The target is ribosome-binding factor A from Oscillospiraceae.

Target sequence: MASTKIERLNEDIKRELISIVSQMKDPRLDCFLTIMRVETAPDLTNAKVHISVLEGDQACEDAIKALKKGQGFIRGELSKRLHIKRSPEFTFVKDEGAAYAQKINEILRNINKNDN

Starting nanobody, numbered sequentially along the chain: QVQLQESGGGLVQAGGSLRLSCAASGSSFTLLFSDWDRQAPGKQRELVATIESSGTTNYADSVKGRFTISRDNAKNTVYLQMNSLKPEDTAVYYCNAVYRFSGKLAARYWGQGTQVTVSS

Folding the sequences together gives this model.
């Protein structure tokens, strides 16, 4: 039953992260950022957040630095929104899958080609 | 605030049909693409079908001609119609989707999976 509780926490964290990150004004977050998954440790003290940034590796590293700098804000907001005493510490990492970035690029190009 | 809910799995005889649904709850998001994956016991998860926001679809060779992925934008639901089912289609089927929320912010979501069992 711990895995079901952790899975629900991961989904709750992802939901709230979308809202929280959208409020952050660091210019390094002005990129096409996808939250791919959240993995919370079994002891609930740490969570790994996998992100993908369309603009490439340098932009992704810059976004990770911004998220890391903003961790206090993120954790404070998360604790309030989820009504928990202590939010896990977040480690933001680059999603290693290159296939996602290629697929998103193609989708965005096709949206621009939709002349009908 | 997206949650995906899968339904439509079950037990079916070989040659039969099932229609899986993946319904997204919530508002203020746009689908970029959605996939159906499956995982049989002891095997790696594999991509079965994908549908993009444009309507473009792609299928694994093993299901081409038998499975059809589609979407109903009004219901925020993606479907997988599975015809001519074979015992080797037995697996847990997972939907996942990537949604765009604001400008340049997106997230990928997964359903919890639905069991499909095809008896001989």
């Amino acid at each position: 039953m711990a895995s079901t509780k952790i899975e629900r926490l991961n989904e709750d964290i992802k939901r709230e992260l979308i809202s929280i990150v959208s409020q952050m004004k660091d210019p390094r977050l002005d990129c096409f950022l996808t939250i791919m998954r959240v993995e919370t440790a079994p002891d609930l003290t740490n969570a790994k957040v996998h992100i993908s940034v369309l603009e490439g590796d340098q932009a992704c590293e810059d976004a990770i630095k911004a998220l890391k700098k903003g961790q206090g804000f993120i954790r404070g907001e998360l604790s309030k929104r989820l009504h928990i005493k202590r939010s896990p510490e977040f480690t933001f990492v680059k999603d290693e899958g290159a296939a996602y970035a290629q697929k998103i690029n193609e989708i965005l190009r096709n949206i621009n080609k939709n002349d009908n | 605030q997206v949650q995906l809910q899968e339904s439509g799995g079950g037990l079916v005889q070989a040659g039969g049909s099932l229609r899986l649904s993946c319904a997204a709850s919530g508002s203020s998001f746009t689908l970029l693409f959605s996939d159906w994956d499956r995982q049989a016991p002891g095997k790696q998860r594999e991509l079965v079908a994908t549908i993009e926001s444009s309507g473009t679809t792609n299928y694994a060779d093993s299901v081409k001609g038998r499975f059809t992925i589609s979407r109903d934008n009004a219901k925020n639901t993606v479907y997988l119609q599975m015809n001519s089912l074979k015992p080797e289609d037995t697996a847990v089927y997972y939907c996942n989707a990537v949604y765009r929320f604001s400008g340049k912010l997106a997230a990928r979501y997964w359903g919890q999976g639905t069991q499909v069992t095809v008896s001989s």

All structures and binding effects here are computed, not measured.

## Mutant 1

According to the structural model, glutamine in place of Arg100 with tyrosine in place of Arg108, both in the binder's CDR3, increases binding. Gln100 rests against target Phe32, which arginine only grazed. Tyr108 keeps the backbone hydrogen bonds to target Lys14 and Ile35 and the contact with Met36. Binder Asp35 loses its salt bridge to target Lys103. Neither mutation can be credited alone, and both enter the incumbent, the best design so far.

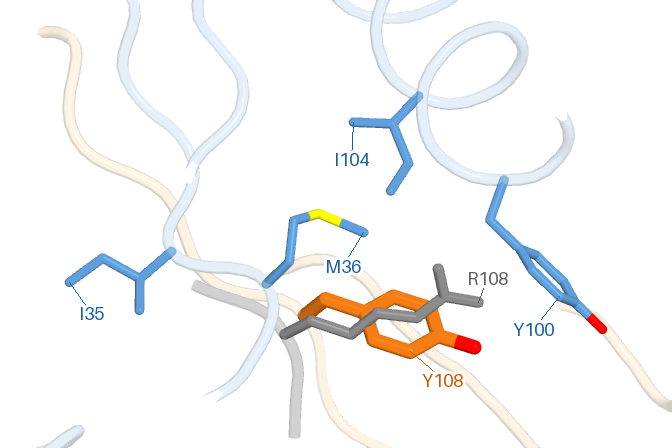
Tyrosine (orange) in place of Arg108 (gray), with target Ile35, Met36, Tyr100 and Ile104 in blue. Only one of the repeated predictions is pictured each time, with dashes for its possible hydrogen bonds; the text counts only contacts that most of the models share.

## Mutant 2

With valine in place of Phe101 in CDR3, predicted binding goes down. Both side chains touch target Ile18, but the smaller valine probably covers this hydrophobic helix residue less well. Phe101 stays.

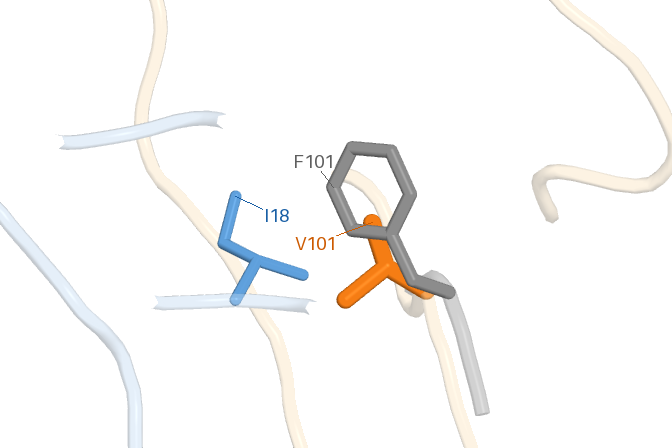
Valine in place of Phe101, beside target Ile18.

## Mutant 3

The computed outcome of serine in place of Ala107 in CDR3 is a large loss of binding. Serine keeps the contact with target Ile18 and adds a hydrogen bond to the Ile35 backbone, while binder Gln1 loses one to target Arg15. A hydroxyl may be costly to bury here even with a partner. Ala107 stays.

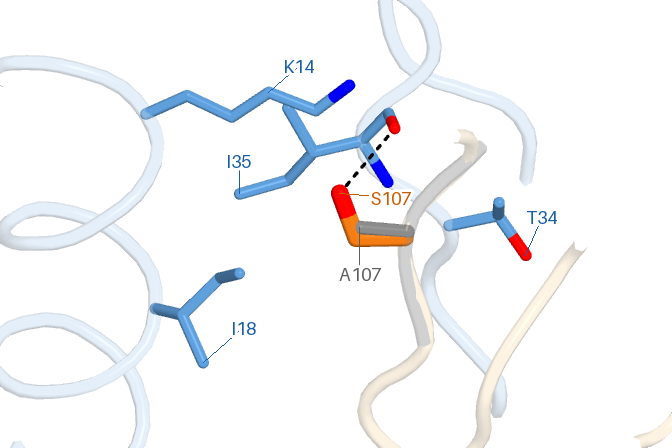
Serine in place of Ala107, with target Lys14, Ile18, Thr34 and Ile35.

## Mutant 4

Leucine in place of Phe101 versus the incumbent: the predicted advantage goes to the incumbent. Leucine also reaches target Ile18, so hydrophobic contact alone seems insufficient, and phenylalanine's flat ring may fit better.

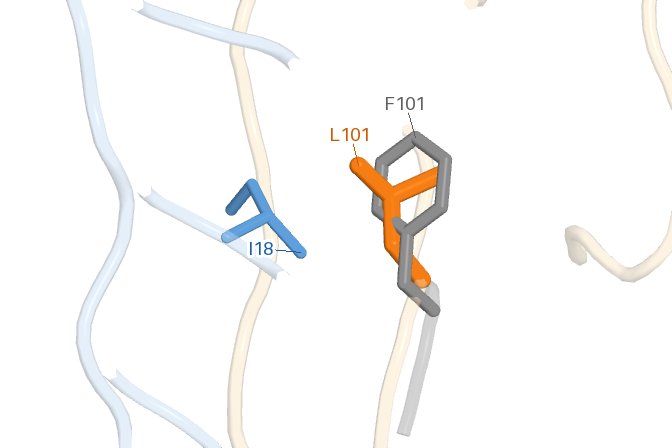
Leucine in place of Phe101, beside target Ile18.

## Mutant 5

With tryptophan in place of Tyr108, the binder is expected to hold the target more loosely. Tryptophan preserves the backbone bonds and the contact with target Met36, and adds contact with target Tyr100. These contacts do not explain the loss. Tyr108 stays.

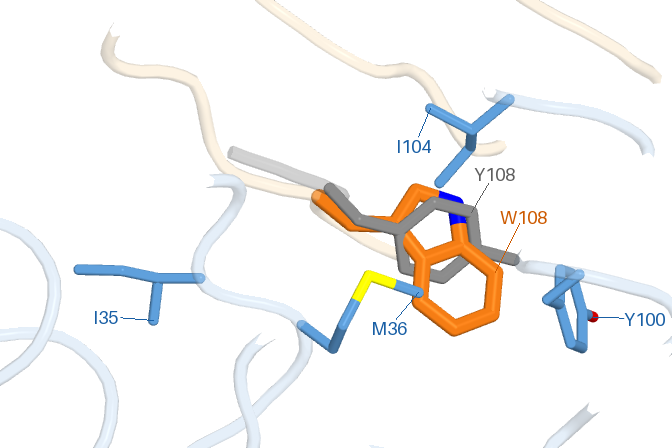
Tryptophan in place of Tyr108, with target Ile35, Met36, Tyr100 and Ile104.

## Mutant 6

In the model, phenylalanine in place of Gly103 with glycine in place of Ala106, both in CDR3, decreases binding. Phe103, like glycine, only brushes target Phe32. Gly106 still hydrogen-bonds to the backbone of target Leu33 and Ile35 but loses contact with Thr34. The missing methyl or altered loop flexibility could be responsible. Neither mutation is kept.

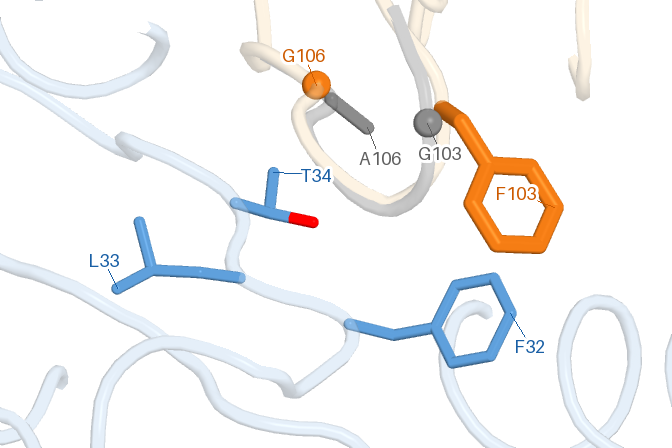
Glycine in place of Ala106 and phenylalanine in place of Gly103, with target Phe32, Leu33 and Thr34.

## Mutant 7

Put tyrosine in place of Phe101 and predicted binding falls. The ring still meets target Ile18, and its hydroxyl gains no partner. Taken with valine and leucine, this suggests a preference for a large, wholly nonpolar ring. Phe101 stays.

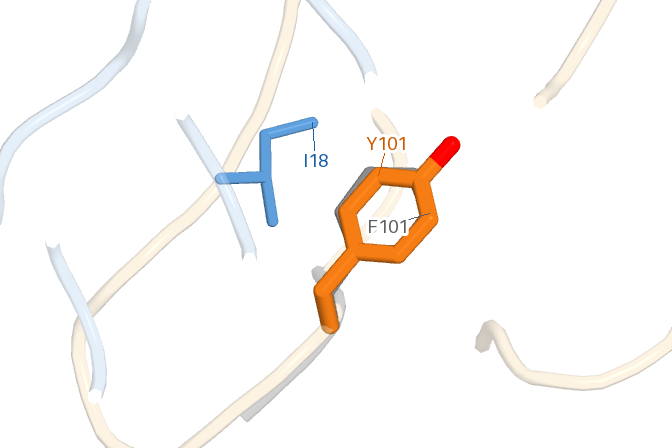
Tyrosine in place of Phe101, beside target Ile18.

## Mutant 8

The modelled outcome of phenylalanine in place of Leu32 in CDR1 is a gain in binding. Leucine lay against target Leu108 and Ile111, whereas the new ring meets the target's own Phe32. Pairing the aromatic rings plausibly helps, and binder Leu105 also picks up target Val21. This becomes the incumbent.

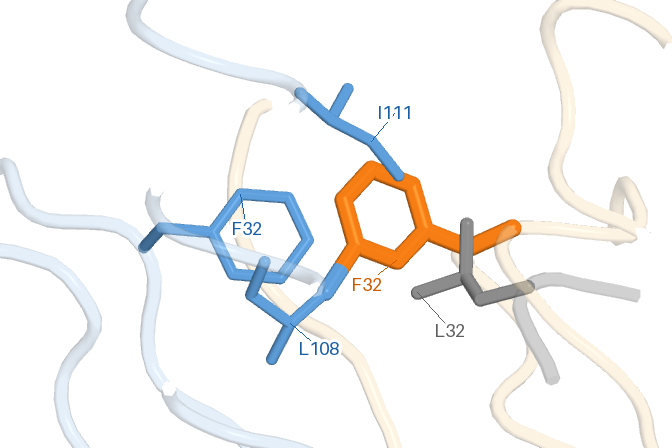
Phenylalanine in place of Leu32, with target Phe32, Leu108 and Ile111.

## Mutant 9

Aspartate in place of Asn96 with glutamate in place of Ala106, both in CDR3, versus the incumbent: the incumbent has a large predicted advantage. The mutant cannot be placed reliably on the target, so its contacts are unknown. Asn96 had no consistent partner, while Ala106 nestled against target Phe32 and Thr34. A long, charged side chain may fit poorly there, though either mutation could be responsible.

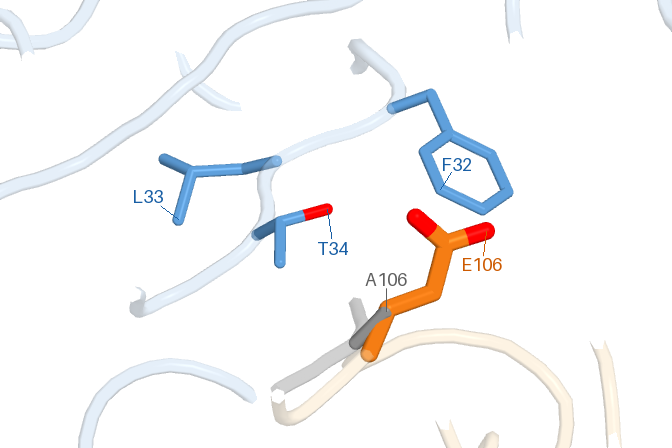
Glutamate in place of Ala106, overlaid on the earlier pose, with target Phe32, Leu33 and Thr34.

## Mutant 10

With tyrosine in place of Asp35 in CDR1 and arginine in place of Ser102 in CDR3, the binder is predicted to bind far more loosely. Tyr35 reaches target Lys103 and Ile107, where aspartate had no stable contact, and Arg102, like serine, only skims target Ser22. The binder shifts, and its Phe32, Gln100 and Ala106 all lose target Phe32, which may outweigh the new contacts. Both mutations are dropped.

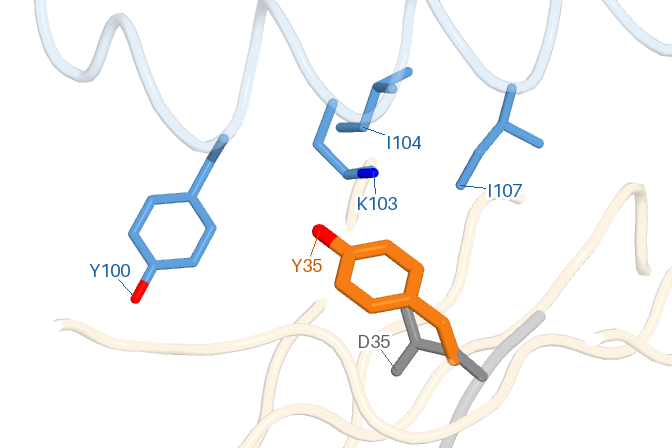
Tyrosine in place of Asp35, with target Tyr100, Lys103, Ile104 and Ile107.

## Mutant 11

The model indicates that leucine in place of Thr50 in CDR2 increases binding. Threonine had no lasting contact in the incumbent, but leucine reaches target Lys103 and Ile107, probably supplying a nonpolar surface that suits both isoleucine and lysine's hydrocarbon stem. Binder Thr56 and Asn58 also engage target Asn110. This becomes the incumbent.

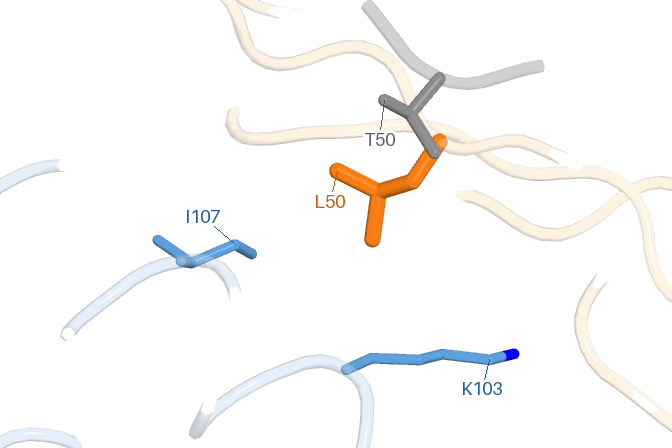
Leucine in place of Thr50, with target Lys103 and Ile107.

## Mutant 12

With leucine in place of Phe32 and asparagine in place of Tyr108, computed binding drops sharply. Leu32 still touches target Phe32. Asn108 adds a hydrogen bond to the target's Met36 backbone, but gives up the contact with target Tyr100 and the hydrogen bond to Lys103 that tyrosine makes in the incumbent. Binder Phe33 and Asp37 also lose target Lys103. Undoing the mutation from mutant 8 probably contributes too. The incumbent stands.

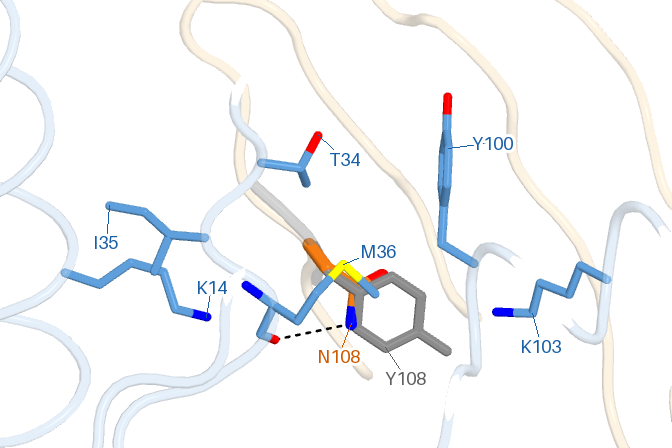
Asparagine in place of Tyr108, with target Lys14, Ile35, Met36, Tyr100 and Lys103.

## Mutant 13

The predicted outcome of alanine in place of Lys104 with leucine in place of Ala106, both in CDR3, is a loss of binding. Ala104 retains target Phe32 but forfeits the salt bridge to Asp30, the contact with Cys31 and the backbone bond to Leu33. Leu106 keeps alanine's partners, so the missing lysine is the likelier cause, though it is not tested alone. Neither mutation is kept.

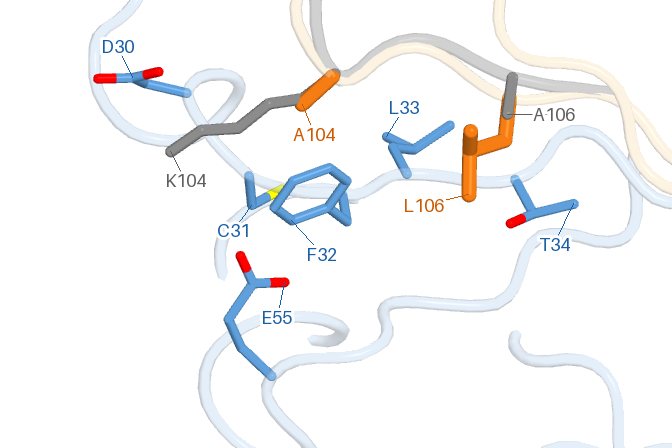
Leucine in place of Ala106 and alanine in place of Lys104, with target Asp30, Cys31, Phe32, Leu33 and Thr34.

## Mutant 14

Proline in place of Phe33 with valine in place of Asp35, both in CDR1, versus the incumbent: the model strongly favors the incumbent. Phe33 lay across target Tyr100, Lys103 and Ile107, while proline holds no stable contact. Valine only grazes target Ile104 and cannot form the salt bridge to Lys103 that Asp35 has regained. The binder shifts, plausibly because its hold on this helix is disrupted.

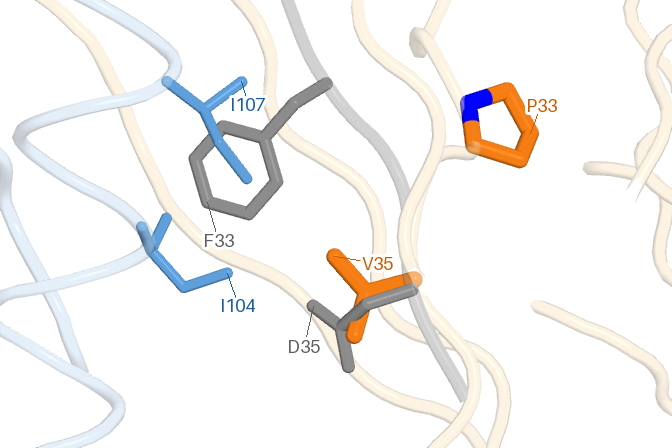
Proline in place of Phe33 and valine in place of Asp35, with the old binder overlaid on the new pose beside target Ile104 and Ile107.

## Mutant 15

With histidine in place of Asn96, the binder is expected to bind about as before. Histidine hydrogen-bonds to target Lys103, which asparagine hardly reached. That lysine already has several partners, so another may add little. Asn96 stays.

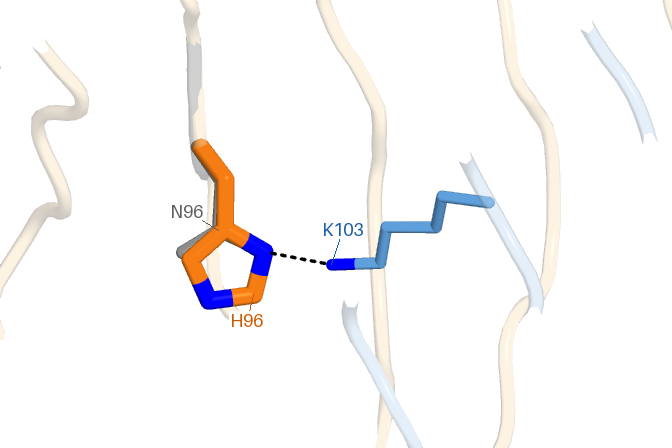
Histidine in place of Asn96, beside target Lys103.

## Mutant 16

According to the model, tyrosine in place of Phe33 decreases binding. The ring keeps target Lys103 and Ile107 but loses Tyr100. Binder Leu50 also loses its contacts, and Asn58 its hydrogen bond to target Asn110, suggesting that the hydroxyl unsettles the neighboring packing. Phe33 stays.

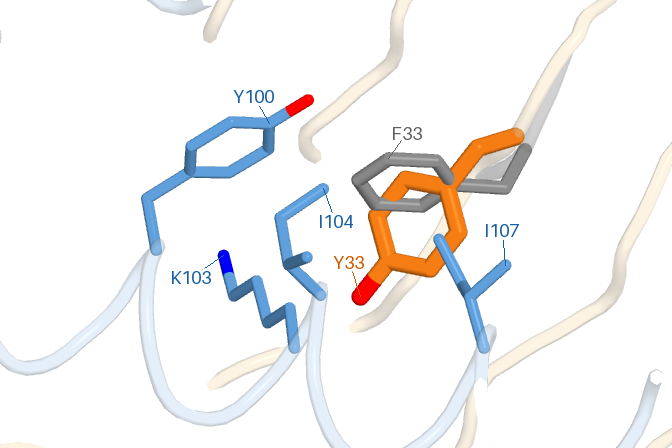
Tyrosine in place of Phe33, with target Tyr100, Lys103, Ile104 and Ile107.

## The final design

Mutant 11 is the overall best, carrying Phe32, Leu50, Gln100 and Tyr108. It is predicted to bind far better than the starting nanobody, with a confidently modelled interface.

Final sequence: QVQLQESGGGLVQAGGSLRLSCAASGSSFTLFFSDWDRQAPGKQRELVALIESSGTTNYADSVKGRFTISRDNAKNTVYLQMNSLKPEDTAVYYCNAVYQFSGKLAAYYWGQGTQVTVSS

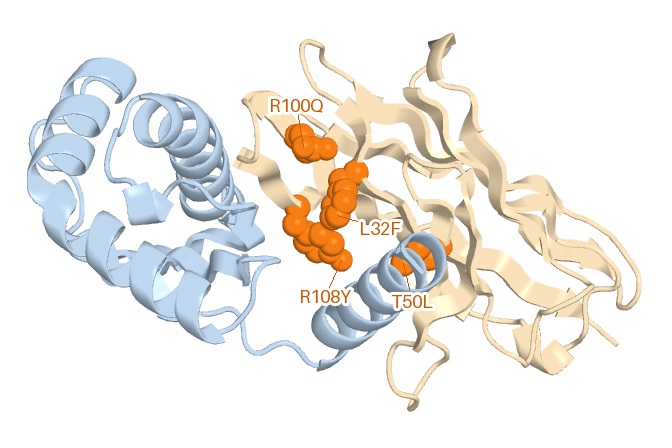
The final complex, with the target pale blue, the binder pale orange and side chains that differ from the start as orange spheres.

## What this target wants

The predictions favor a CDR3 that pairs its backbone with the target strand at Leu33 and Ile35. Along this stretch, they favor binder Lys104 opposite target Asp30, alanines at 106 and 107, and tyrosine at 108. Binder Phe101 and Leu105 cover the hydrophobic patch around target Ile18, and binder Phe32 meets target Phe32.

Against the target helix bearing Tyr100, Lys103 and Ile107, the favored binder has nonpolar Phe33 and Leu50, with Asp35 and Asp37 balancing the lysine's charge.

The predictions disfavor added hydroxyls at binder positions 33, 101 and 107, smaller aliphatic side chains at 101, and tryptophan at 108. Replacements at 35, 104 and 106 also fare worse, though each was tested only alongside another mutation. An extra contact or hydrogen bond does not by itself ensure better predicted binding.